Substitutions at the interface of a multiubiquitin minibinder

The target is multiubiquitin from Oryzihumus, possibly a single domain of it: MSLETAGGHTRDHPVTVNGHTNTVAAEEISFEELLALAFTPVPASLGWVFTVTYRGGPAGQPEGSLAPGSTVKVRDWMAFHVTKSHSSAG

The starting design is a 92-residue minibinder: SERDLQRQQRLSSIFWALAARGEFDRALREAERWAKRFPSLRFSHLNVAIFFARSPREKREAVRLFRRLEPELRKAPSKLRSVERRLREALQ

In silico complex, binder last:
Amino acid sequence: MSLETAGGHTRDHPVTVNGHTNTVAAEEISFEELLALAFTPVPASLGWVFTVTYRGGPAGQPEGSLAPGSTVKVRDWMAFHVTKSHSSAG
Amino acid sequence: SERDLQRQQRLSSIFWALAARGEFDRALREAERWAKRFPSLRFSHLNVAIFFARSPREKREAVRLFRRLEPELRKAPSKLRSVERRLREALQ
């Protein structure tokens, strides 16, 4: 039986980011952290909009998206998809 | 709303781009400005500071921002622990 709070400390979680395996040593991961995992180097150009979605998330929230500044609880083998697109004003 | 989310996504990318270009103080000033309109960006502000702080002064600024938001972060203990871990890593 695996309890997320067993031992009171964070353990490593294998996840994927855009199909690539990463290790997250935290109970929650932020939108900003996922940008940094997805892009090396992090894009410095103005005009990009970043989108983060996930599947295989925690019970009650198995799929979703992250807004800037928000976090999600990490589950083993969560799959994150991080995209960038050029924003245009309508 | 979806329109507000798109605005926040664009604003967050501006904060990242400024910080990634070495304009740390400007990135944080812009994030603070827009957090007044979009309060969730206060956490984007903090996360950008933690990720990009390099000099001792910038690291002190990241700590100051963390202390400002710490009471709200304590409402979500797992989020607080995660942010504390990242801040500790950034301060090394």

All structures here are computed, and each outcome reflects how a prediction model scores the interface, with nothing measured.

The first candidate makes three binder substitutions, Q9D, A17V and R85T, and ranks far worse than the start. Originally, Q9 rests on the target's V49 and P68, A17 meets its A44, and R85 hydrogen bonds to its A25 backbone. The model cannot place the altered binder reliably, so the damage cannot be traced to one change. The start remains the working design.

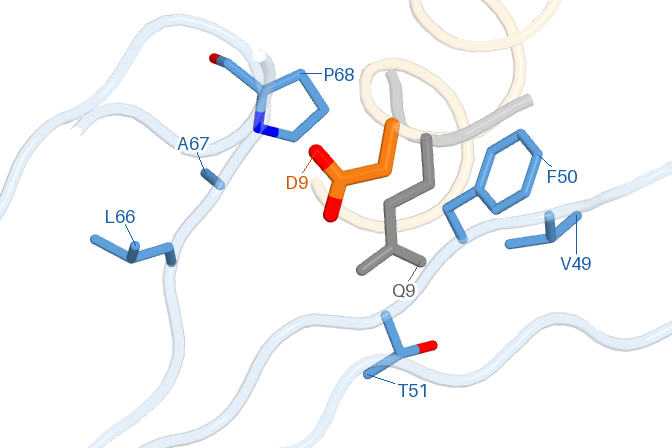
Q9D laid onto the earlier pose, with the old side chain gray, the new one orange, and target residues including V49 and P68 blue. Dashes in these pictures mark polar contacts in a single prediction; a bond that most other predictions lack is treated as absent in the text.

Q9R with S12N also scores far below the working design. Both original side chains sit in the binder's first helix and touch target P68. Larger replacements might crowd that proline, though there is no dependable pose to confirm it.

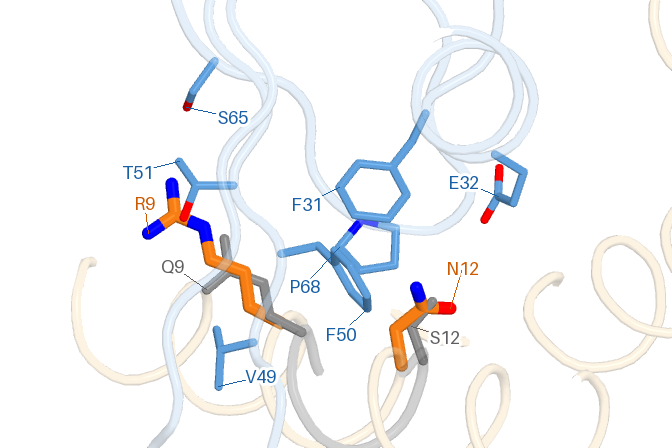
Q9R and S12N near target F31, V49 and P68.

The next candidate pairs L5F with R81K and ranks lower. Phenylalanine lies against target A67 as leucine does. In the fifth helix, however, lysine fails to keep arginine's salt bridge to target E27, and binder S82 loses its hydrogen bond to the E27 backbone. The charge is unchanged, so arginine's reach and broad tip may be what matters.

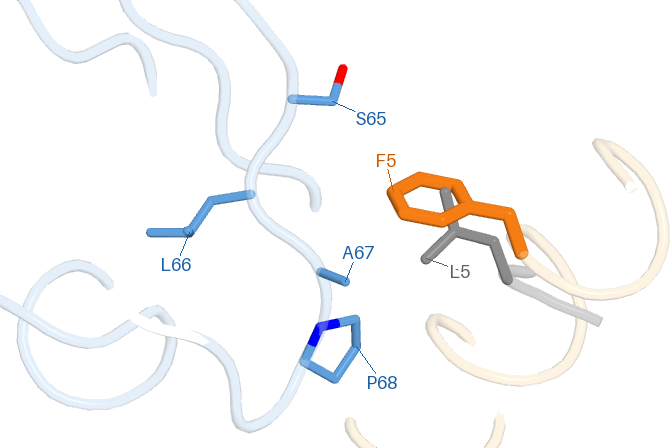
L5F beside target S65, L66, A67 and P68.

Combining S13W, S82V and R85F gives a candidate that ranks far lower. All three original residues hydrogen bond to the target's backbone: S13 at W48, S82 at E27 and E28, and R85 at A25. Largely hydrophobic replacements are poorly equipped for that job, and no trustworthy complex emerges.

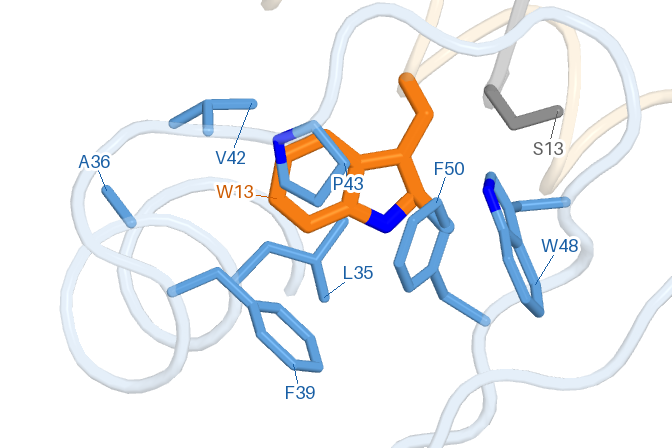
S13W among target L35, V42, W48 and F50.

With S13E, R21H and R85A, the binder scores far below the working design. Glutamate brings length and charge where serine meets the target's W48 and F50, while the other substitutions remove arginines that contact its A44 and A25. The pose is too uncertain to separate these effects.

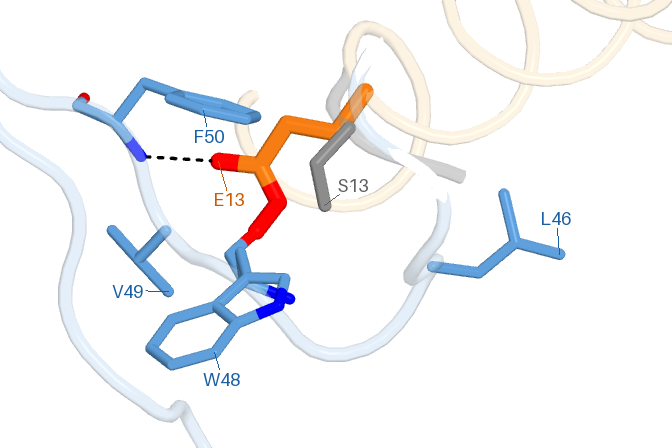
S13E near target L46, W48, V49 and F50.

E2P and S12A, both in the first helix, together score above the working design. Position 2 has no consistent target contact before or after, and A12 touches target P68 just as serine does. A methyl group may suit the nonpolar ring better than a hydroxyl, and proline is often comfortable at the start of a helix, but the contacts do not explain the gain. Both substitutions are carried forward.

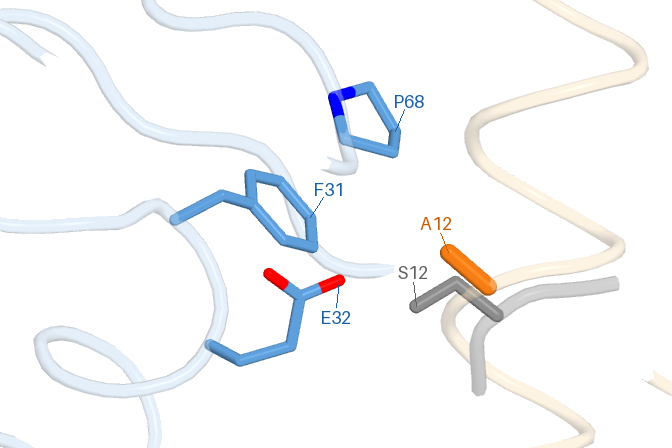
S12A with target F31, E32 and P68.

A candidate carrying L5Y and L18Q ranks worse than this new working design. Tyrosine keeps the contact with target A67, and binder Q9 gains a hydrogen bond to the target's F50 backbone. But L18 sits against target L46, which glutamine only grazes. Giving up that hydrophobic pairing is a plausible cost.

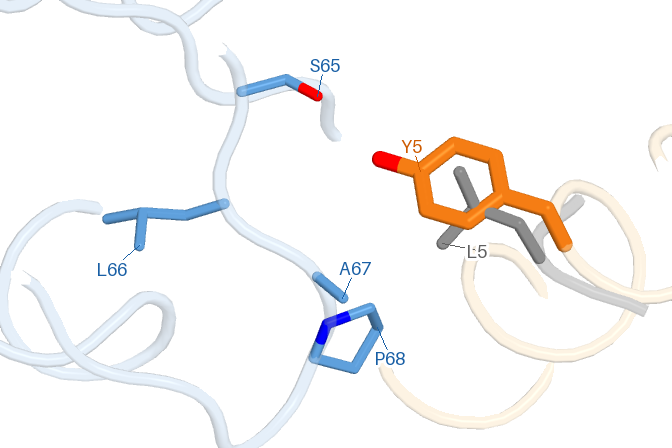
L5Y alongside target S65, L66, A67 and P68.

R10M together with R81K scores below the working design. Methionine preserves the contact with target V49 but drops a hydrogen bond to the target's A89 backbone. Lysine again loses the salt bridge to target E27, along with binder S82's bond to that residue's backbone. The repeat points toward R81K, although it is not tested alone in either candidate.

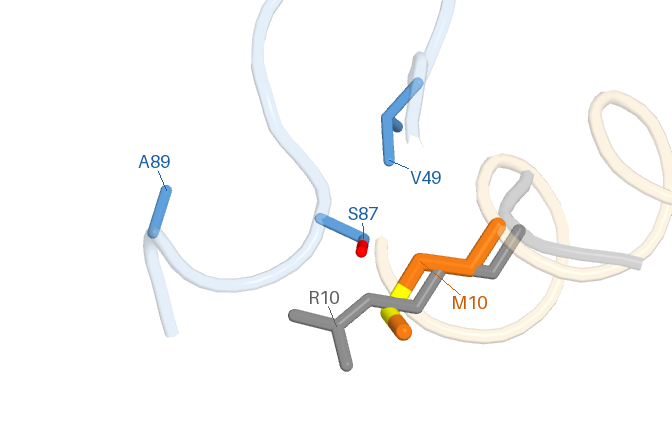
R10M near target V49, S87 and A89.

Next come Q9Y, H45N and F66Y, and the candidate ranks higher. In the working design, Q9 touches only target P68. Tyrosine spreads across the target's F31, T51, L66, A67 and P68 and hydrogen bonds to the L66 backbone. Binder R10 also gains a bond to the target's L46 backbone, while binder L5 eases away from target A67.

Tyrosine offers a broad ring and a polar tip, a good match for a mostly nonpolar patch with exposed backbone. It is the likeliest source of the gain, since binder positions 45 and 66 make no lasting target contact, though they could act through the fold. All three join the working design.

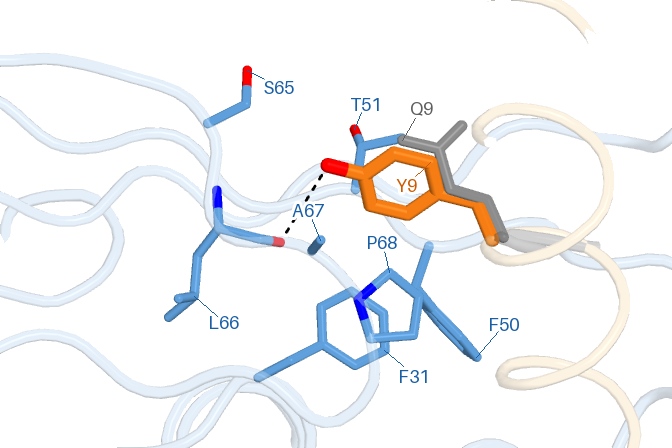
Q9Y among target F31, T51, L66, A67 and P68.

The combination of W16L, S44Q and S78V ranks far worse. Binder W16 covers the target's E32, L35, A36, V42 and F50, a surface that leucine is probably too small to span. S44 hydrogen bonds to target E32 and the G69 backbone, and S78 to target E28. With three helices altered at once, the model finds no convincing placement.

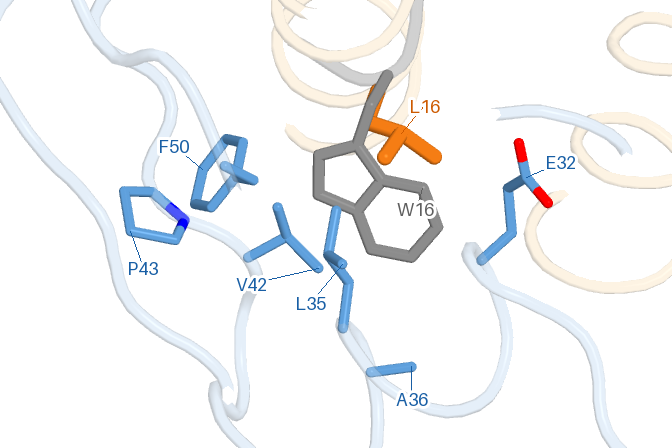
W16L facing target E32, L35, A36, V42 and F50.

L5A plus N47L scores far below the working design. L5 is by now only brushing the target, so alanine has little contact to lose. N47, in the third helix, hydrogen bonds to target E32, whereas leucine lies against that glutamate with no polar group to offer. Covering a charge without a partner is the likelier problem, though binder R10 also loses its bond to the target's L46 backbone.

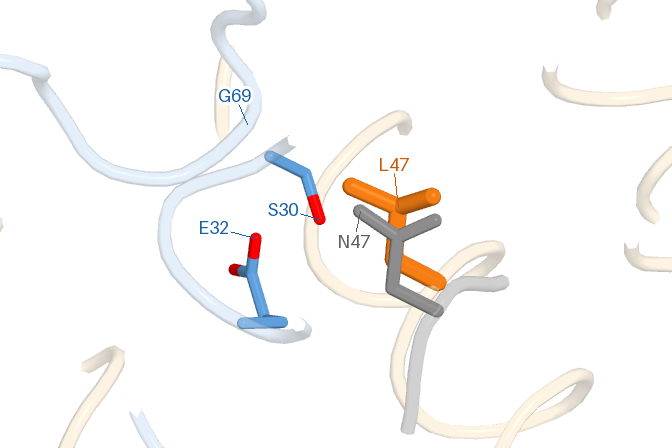
N47L near target S30, E32 and G69.

Introducing R10G and S13E leaves the binder ranked far lower. R10 hydrogen bonds to the target backbone at L46 and W48 and leans on V49, all of which glycine gives up. E13 touches the target's L46, W48 and F50 but lacks the bond that serine now makes to the F50 backbone. Binder A17 and L18 also come off target L46, suggesting that the first helix sits less snugly.

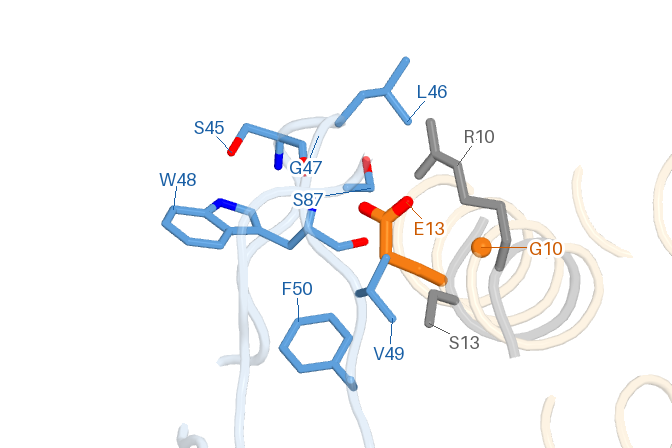
S13E and R10G beside target L46, W48, V49 and F50.

The candidate with L5Y, Y9H and S82E ranks far worse. Y5 finds a hydrogen bond to target S65, but the smaller ring of H9 keeps only the target's F31, T51 and P68, losing A67 and the bond to L66. E82 gives up serine's bonds to the target backbone at E27 and E28 and brings a negative charge near target E33. Lost packing and charge repulsion may both contribute.

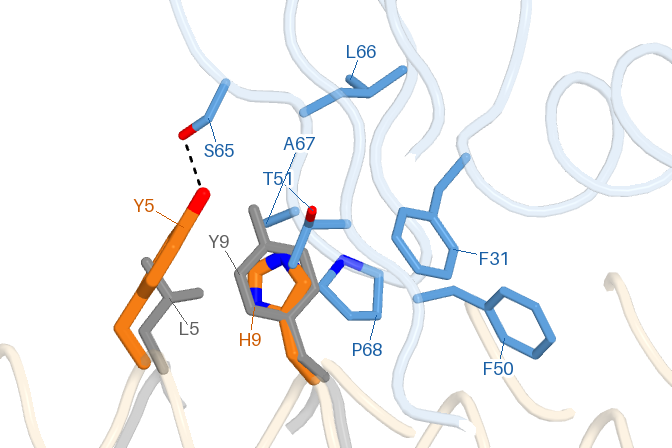
Y9H and L5Y with target F31, T51, S65, L66 and P68.

Q6E, A12S and S13Q together score below the working design. Position 6 makes no regular target contact in either form, and position 12 stays on target P68. Glutamine at 13 bonds to the target backbone at S45 instead of F50, while binder R10, L18 and R21 lose contacts with target L46. The longer side chain may be nudging that loop away.

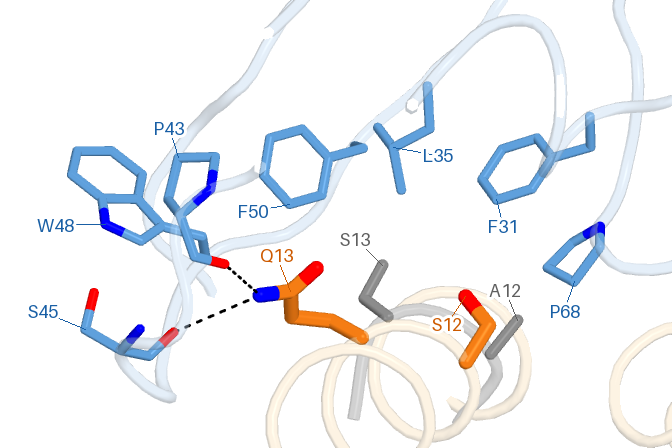
S13Q and A12S near target S45, W48, F50 and P68.

A candidate bearing L18R, A20R and R86H ranks far lower. The binder shifts on the target: R18 loses leucine's contact with target L46, and R20 leaves target A44 to skim P68. H86 ends up at target A44, without arginine's salt bridge to target E33. Long, charged side chains probably suit the nonpolar loop residues poorly, but the lost bridge could matter as much.

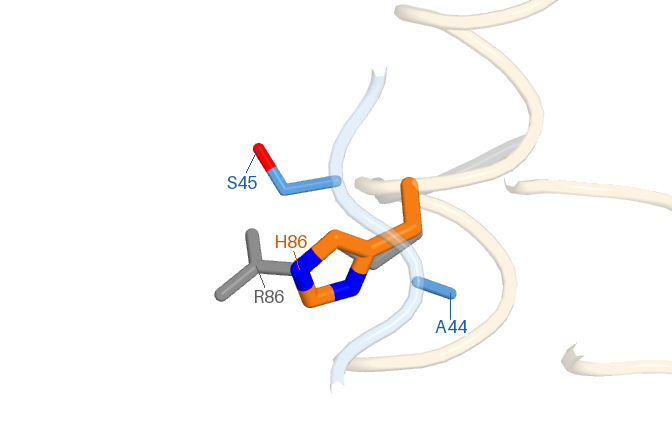
R86H with target A44 and S45, the old binder laid onto the new pose.

A12S and S13Q, this time without Q6E, score far below the working design. S12 still touches target P68, and Q13 again trades the target's F50 backbone for that of S45. Binder L18, R21 and S44 lose contacts with target L46, A44 and G69, respectively. Q6E therefore seems to soften the penalty of this pair, for reasons no direct contact explains.

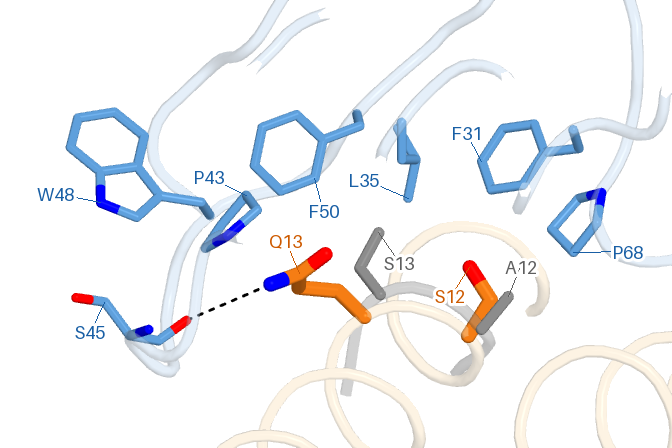
S13Q and A12S among target F31, S45, W48, F50 and P68.

Pairing I14Y with S44D produces a candidate that ranks far worse. I14 has only a glancing contact with target L46, whereas S44 bonds to target E32 and the G69 backbone. Aspartate cannot donate a hydrogen bond as serine does and would be expected to repel E32. With no reliable pose, this remains an inference, and the bulk of tyrosine may also play a part.

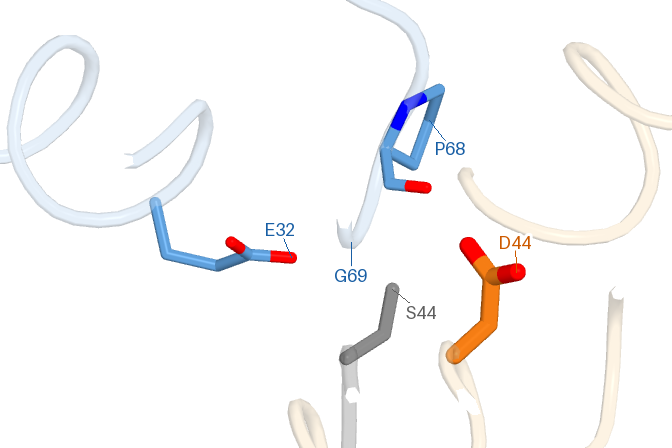
S44D beside target E32, P68 and G69.

With S13A and L41Q, the candidate scores far below the working design. Alanine loses the hydrogen bond to the target's F50 backbone and only brushes its W48 and V49, and binder R10, L18 and R21 lose their contacts with target L46. L41Q gives up just a faint touch on target P68, so the missing serine hydroxyl is the more probable cause.

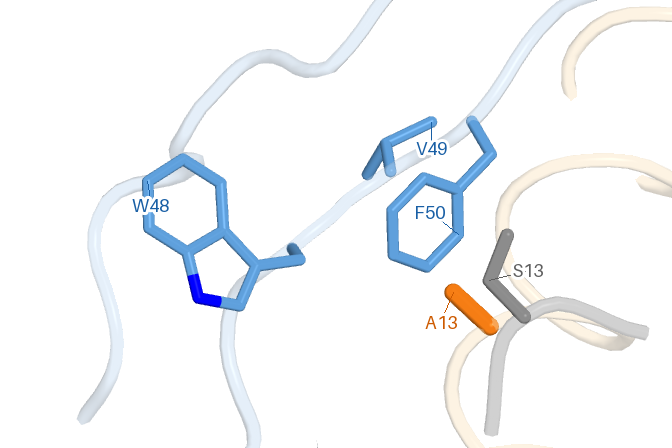
S13A near target W48, V49 and F50.

The best design overall carries E2P, Q9Y, S12A, H45N and F66Y. It ranks far higher than the start, and its interface is predicted with confidence.

Its sequence is: SPRDLQRQYRLASIFWALAARGEFDRALREAERWAKRFPSLRFSNLNVAIFFARSPREKREAVRLYRRLEPELRKAPSKLRSVERRLREALQ

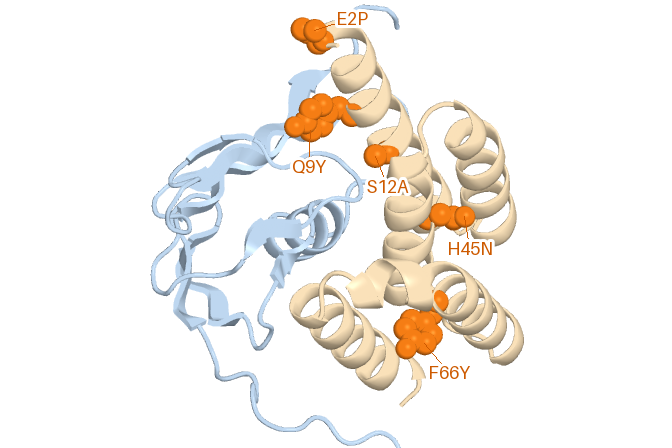
The final complex, with the target pale blue, the binder pale orange, and side chains that differ from the start as orange spheres.

Against this target, the predictions favor a first helix that combines nonpolar packing with hydrogen bonds to exposed backbone. Tyrosine at binder position 9 covers the target's F31, T51 and L66 to P68, with alanine at 12 beside it, and tryptophan at 16 spans the target's L35, V42 and F50. Arginine at 10 and a small serine at 13 bond to the target backbone between L46 and F50, while binder A17, L18, A20 and R21 meet the loop carrying target A44 and L46.

On the target's acidic side, the predictions favor hydrogen bond donors and arginines: binder S44 and N47 for target E32, S78 and S82 around target E28, R81 and R86 for target E27 and E33, and R85 for the target's A25 backbone. They disfavor negative charge near those glutamates, hydrophobic replacements for the donors, lysine at 81, polar residues at 18, and every tested replacement for S13. Because the substitutions come in groups, these preferences are best supported where the same contact loss recurs in different candidates.